Biochemist: An arginine near the end of the target chain offers an antibody both a positive charge and hydrogen-bonding groups. The target is a DUF982 domain-containing protein from Aquibium oceanicum, or possibly one domain of it.

Target: MMKDRRFKSSIVIEPRLGRVREVRSLREAAEALLRDWPGDDLPKRQKAMATCLSALKGDVQPHRARRDFIEAAREARLLMGD

Starting antibody Fv: VH: EVQLVESGGGLVKPGGSLKLSCAASGFTFSIYKMSWVRQTPEKRLEWVAMINHNGSEKYYPDSVKGRFTISRDNAKNTLYLQMSSLRSEDTAMYYCARPSADGALEYWGQGTLVTVSA VL: DIQMTQSPASQSASLGESVTITCLASQTVSKYLAWYQQKPGKSPQLLIYAASNRADGVPSRFSGSGSGTKFSFKISSLQAEDFVSYYCQQTYSYPQTFGGGTKLEIK

Numbering runs sequentially along each chain. How does the Fv sit?

Structural biologist: The structures and outcomes here are all computed, not measured. That arginine, target R77, meets light-chain Y32, T91 and Y92. Target L17 lies against light-chain L46 and Y49 and heavy-chain E106. Other heavy-chain loop residues reach target V12, E14, V20, L78, M80 and G81.

Biochemist: Is heavy-chain E106D + light-chain Y94F predicted to enhance binding?

Structural biologist: Yes, it is. Heavy-chain D106, like the glutamate, touches target L17 and sits near the like charge of target E14. Light-chain position 94 has no steady target contact with either ring. A shorter acid might ease repulsion, but the contacts show no cause and neither mutation is isolated. This candidate becomes the parent.

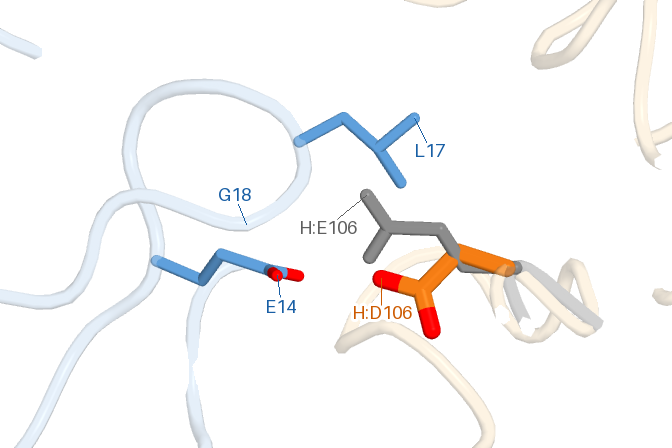
Heavy-chain E106D near target E14, L17 and G18, with the old side chain gray, the new one orange and target residues blue. The close-ups each come from a single predicted structure, whose polar contacts are dashed; the text counts only contacts that most of the models share.

Biochemist: Is light-chain Y32N expected to bind more strongly?

Structural biologist: No, it appears comparable. In CDR-L1, asparagine rests against target R77 as tyrosine does, so an aromatic ring seems dispensable here. The parent stays.

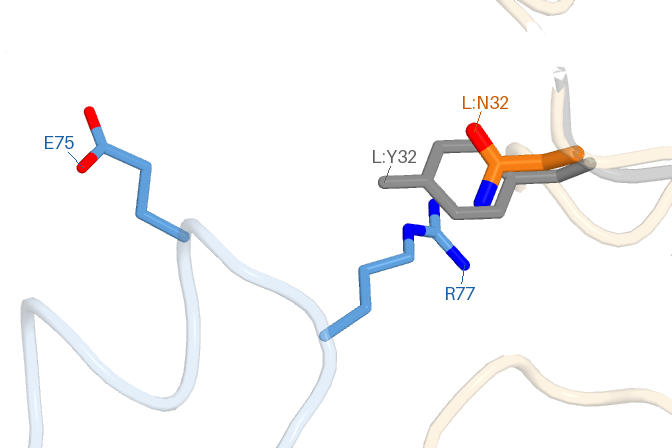
Light-chain Y32N beside target E75 and R77.

Biochemist: After heavy-chain P99D + A101G, does the modelled Fv attach better?

Structural biologist: No, far less well. In the parent's CDR-H3, P99 grazes target M80, while A101 touches target L78 and M80 and makes a backbone hydrogen bond to target E14. The candidate cannot be placed reliably, so it has no contacts to read. Losing alanine's methyl, loosening the loop or adding charge could each contribute.

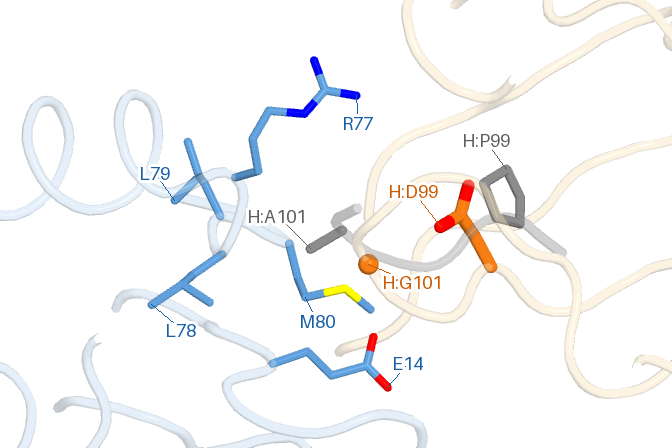
Heavy-chain P99D + A101G with target E14 and R77 through M80.

Biochemist: Does heavy-chain A101V enhance predicted binding?

Structural biologist: No, it greatly reduces it. Valine keeps the hydrogen bond and the contacts with target L78 and M80, and also presses against target E14 and R77. I infer that the branched side chain crowds a space suited to alanine, so touching more of the target brings no benefit.

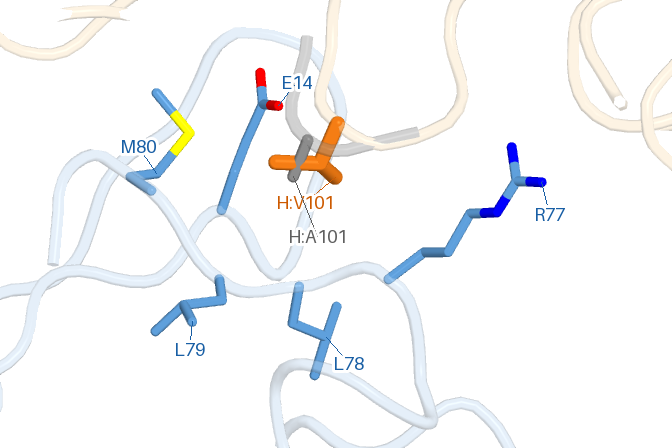
Heavy-chain A101V among target E14 and R77 through M80.

Biochemist: Is light-chain Y49L + A55Q predicted to bind more strongly?

Structural biologist: No, more weakly. Leucine at framework position 49 still meets target L17, and glutamine in CDR-L2 leans on that residue where alanine only brushes it. However, light-chain L46 loses its own contact with target L17. The pair may cradle this hydrophobic side chain less well, though I cannot separate their effects.

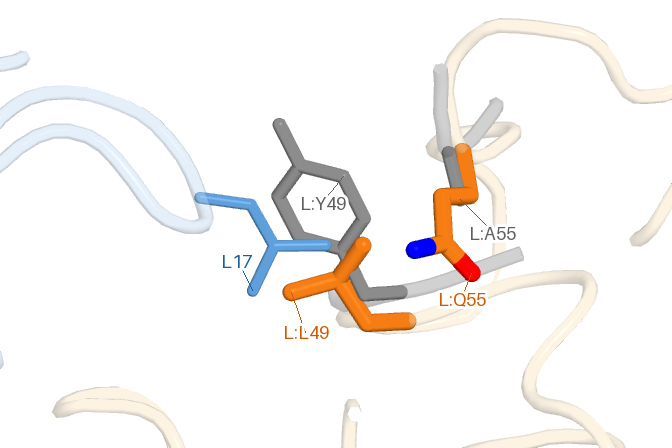
Light-chain Y49L + A55Q around target L17.

Biochemist: With heavy-chain Y32G, is the Fv expected to attach better?

Structural biologist: No, less well. This CDR-H1 tyrosine lies against target V20 and M80. With glycine the Fv adopts a different pose, in which position 32 only skims target R77. The ring probably helps set the orientation by covering those hydrophobic side chains.

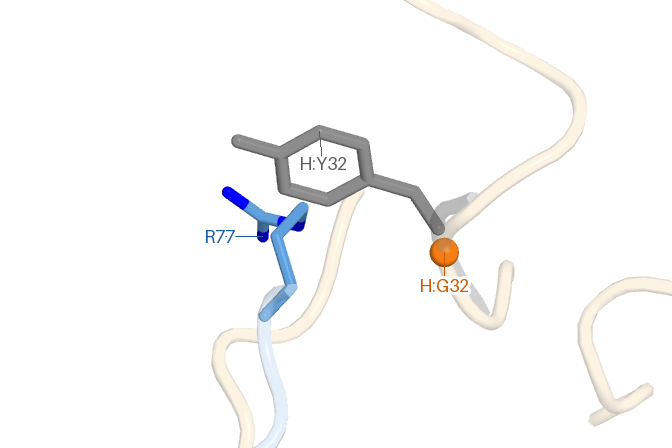
Heavy-chain Y32G near target R77, with the old binder laid onto the new pose.

Biochemist: Does light-chain D56P + Y92E enhance binding in the model?

Structural biologist: No, predicted binding is essentially unaltered. Proline in CDR-L2 gives up the aspartate's salt bridge to target R19 and just reaches target L17. Glutamate in CDR-L3 keeps the backbone hydrogen bond to target R77 and adds a salt bridge to it. The gain and loss may cancel, or both may matter little. The parent is unchanged.

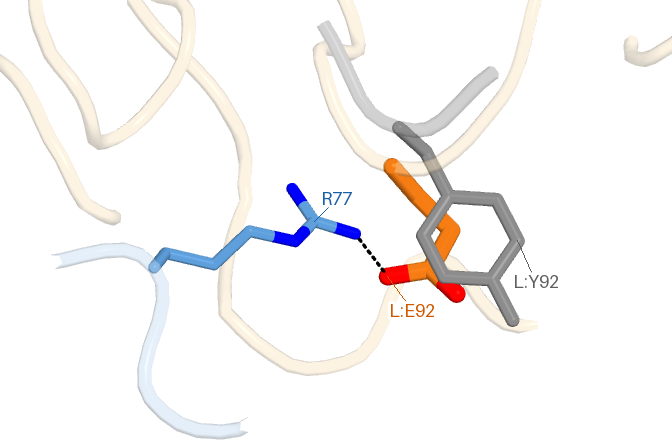
Light-chain Y92E beside target R77.

Biochemist: Is heavy-chain H53R predicted to bind more strongly?

Structural biologist: Yes, it appears to. Histidine in CDR-H2 simply rests on target G81, whereas arginine also forms a backbone-to-backbone hydrogen bond with it. Heavy-chain I31 gains the same kind of bond, and heavy-chain K33 now touches that glycine. Since the new bonds use the main chain, arginine probably helps seat the target's tail, perhaps aided by its charge near the acidic end. This becomes the parent.

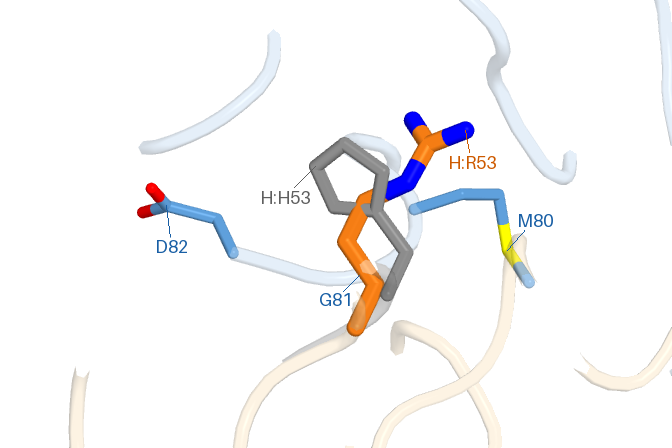
Heavy-chain H53R with target M80, G81 and D82.

Biochemist: After heavy-chain D106I + light-chain Y49M, does the model have it attaching better?

Structural biologist: No, far less well. Both new residues still touch target L17, and the like-charge pairing with target E14 disappears. Heavy-chain I31, Y32 and A101 pick up contacts with target V12, V20 and M80, respectively. But target G81 loses its hydrogen bonds to heavy-chain I31 and R53 and its contact with heavy-chain K33. Changes around target L17 seem to unseat the tail, though neither mutation can be singled out.

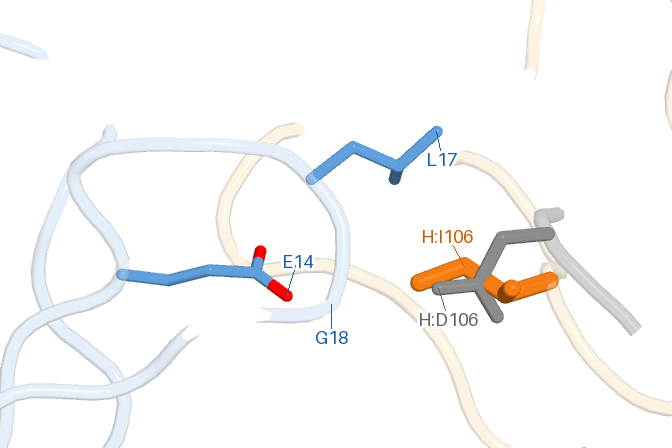
Heavy-chain D106I near target E14, L17 and G18.

Biochemist: Is heavy-chain A101D expected to enhance binding?

Structural biologist: No, it sharply reduces predicted binding, and no dependable pose emerges. The parent's alanine hydrogen-bonds through the backbone to target E14 and touches target L78. Aspartate would put a larger, negative group between an acid and a hydrophobic residue, plausibly a poor match in both size and charge.

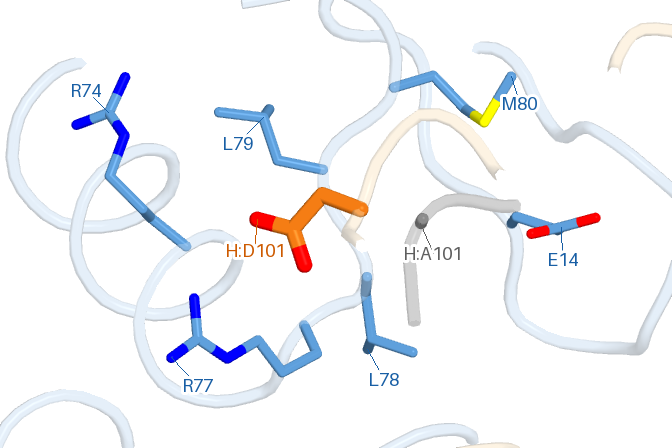
Heavy-chain A101D with target E14, R74 and R77 through M80.

Biochemist: Is heavy-chain D102G predicted to bind more strongly?

Structural biologist: No, it appears to bind more weakly. This CDR-H3 aspartate has a backbone hydrogen bond with target R77, while glycine makes only glancing contact. The acid may help hold the loop against the arginine, and glycine's flexibility may let it drift.

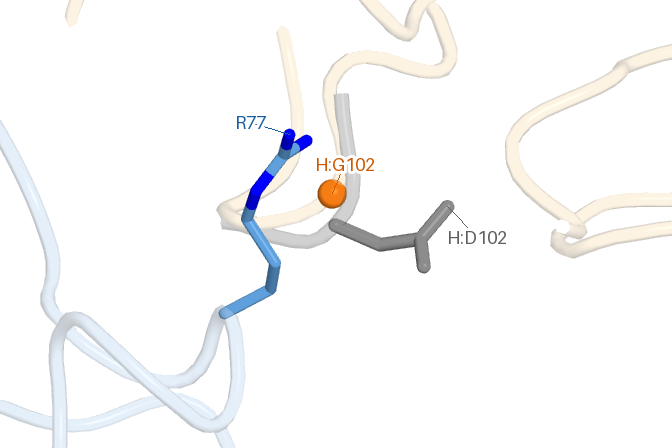
Heavy-chain D102G beside target R77.

Biochemist: With heavy-chain K33N, does the computed complex hold together better?

Structural biologist: No, less well. Lysine in CDR-H1 reaches target G81 and D82, but asparagine has no lasting target contact. The backbone bonds from heavy-chain I31 and R53 to target G81 vanish too. A long, positive side chain seems to keep the acidic tail where its neighbors can bond to it.

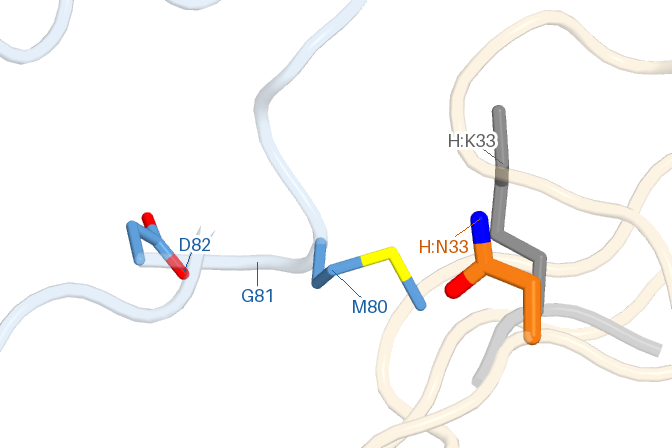
Heavy-chain K33N near target M80, G81 and D82.

Biochemist: Does heavy-chain I31Y + N52D enhance predicted binding?

Structural biologist: No, it reduces it. Tyrosine retains isoleucine's contact with target V20, reaches target V12 and hydrogen-bonds to target E22, and heavy-chain Y32 also meets target V20. Yet position 31 loses its backbone bond to target G81, as does heavy-chain R53, and heavy-chain K33 lets go of that glycine. The light touch of heavy-chain N52 on target G81 and D82 is gone with aspartate. Either the bulkier ring or an acid near the acidic tail could be responsible.

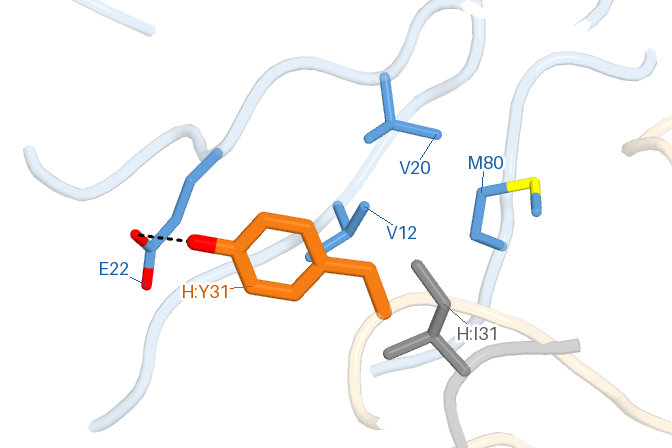
Heavy-chain I31Y among target V12, V20, E22 and M80.

Biochemist: Is heavy-chain P99G + light-chain T91V expected to bind more strongly?

Structural biologist: Yes, it appears to. Neither proline nor glycine at heavy-chain position 99 holds a steady target contact here, and light-chain V91 keeps threonine's backbone hydrogen bond to target R77. The contacts leave the gain unexplained, although a subtle change in loop shape is possible. Both mutations pass into the new parent.

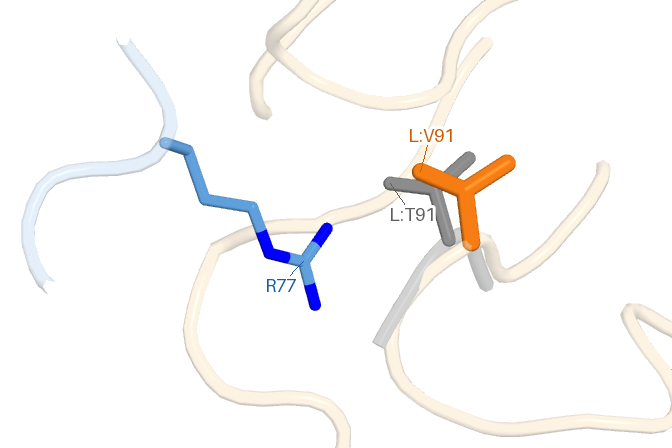
Light-chain T91V beside target R77.

Biochemist: After heavy-chain Y32N + light-chain Y49L, is it predicted to attach better?

Structural biologist: No, far less well. Asparagine only brushes target M80, which the tyrosine lies against, while leucine maintains contact with target L17. Heavy-chain A101 gains target M80, but heavy-chain I31 loses both that contact and its bond to target G81, and heavy-chain K33 leaves the tail. This fits a supporting role for the heavy-chain ring, as the glycine candidate suggests, though the light-chain mutation may share the blame.

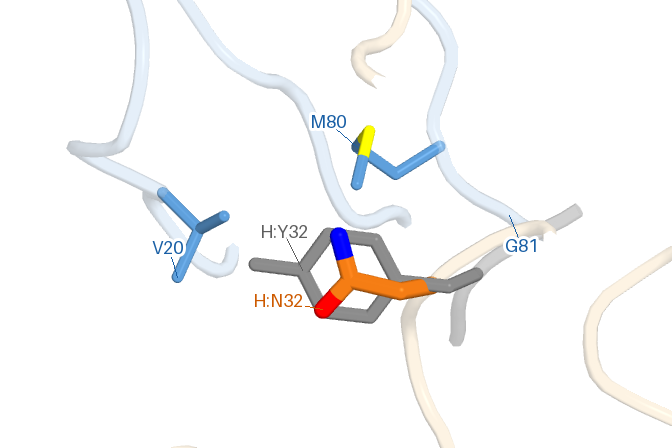
Heavy-chain Y32N with target V20, M80 and G81.

Biochemist: Does heavy-chain A101F + light-chain Y49W enhance binding in the prediction?

Structural biologist: No, it greatly reduces it, leaving no trustworthy placement. In the parent, the alanine meets target E14 and L78, and the tyrosine meets target L17. Both replacements are bulkier. Crowding at heavy-chain position 101 would agree with the valine result, but tryptophan's share is unknown.

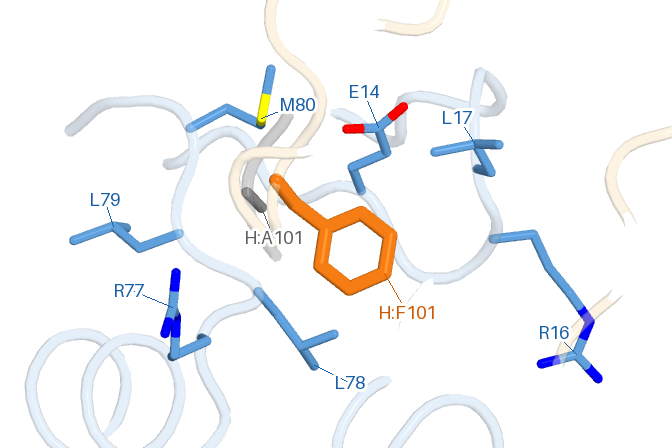
Heavy-chain A101F with target E14, R16, L17 and R77 through M80.

Biochemist: Which design comes out best overall?

Structural biologist: The one carrying heavy-chain H53R + P99G + E106D and light-chain T91V + Y94F. It is predicted to bind far better than the starting Fv, with a confidently modelled interface.

Final Fv: VH: EVQLVESGGGLVKPGGSLKLSCAASGFTFSIYKMSWVRQTPEKRLEWVAMINRNGSEKYYPDSVKGRFTISRDNAKNTLYLQMSSLRSEDTAMYYCARGSADGALDYWGQGTLVTVSA VL: DIQMTQSPASQSASLGESVTITCLASQTVSKYLAWYQQKPGKSPQLLIYAASNRADGVPSRFSGSGSGTKFSFKISSLQAEDFVSYYCQQVYSFPQTFGGGTKLEIK

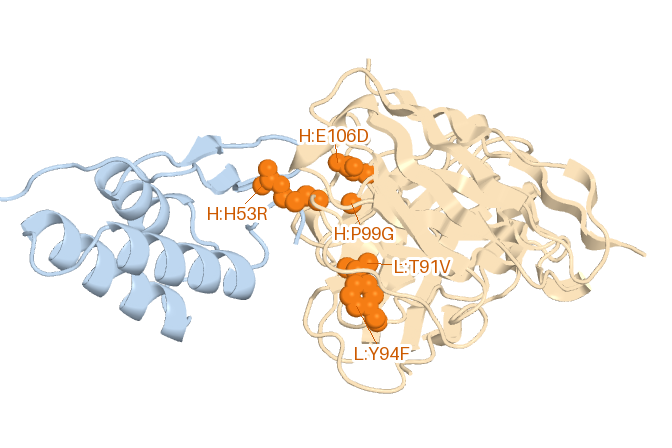
The whole final complex, with the target pale blue, the binder pale orange and side chains that differ from the start as orange spheres.

Biochemist: So what does this target want from a binder?

Structural biologist: The predictions favor securing the tail at target G81, with backbone hydrogen bonds from heavy-chain I31 and R53 and long, basic side chains at heavy-chain positions 33 and 53. Hydrophobic target V12, V20 and M80 suit heavy-chain I31, with the ring of heavy-chain Y32 also covering the methionine. Heavy-chain position 101, between target E14 and L78, favors alanine over everything tried.

Target R77 is held by backbone hydrogen bonds from heavy-chain D102 and light-chain V91 and Y92. The aspartate is worth keeping, whereas light-chain positions 32 and 92 appear more tolerant. Around target L17, the predictions favor light-chain L46 and Y49 with heavy-chain D106, although the evidence there comes from paired mutations.

They disfavor bulk or negative charge at heavy-chain position 101, stripping the side chains from heavy-chain positions 32, 33 or 102, and gaining contacts elsewhere at the cost of the hold on target G81.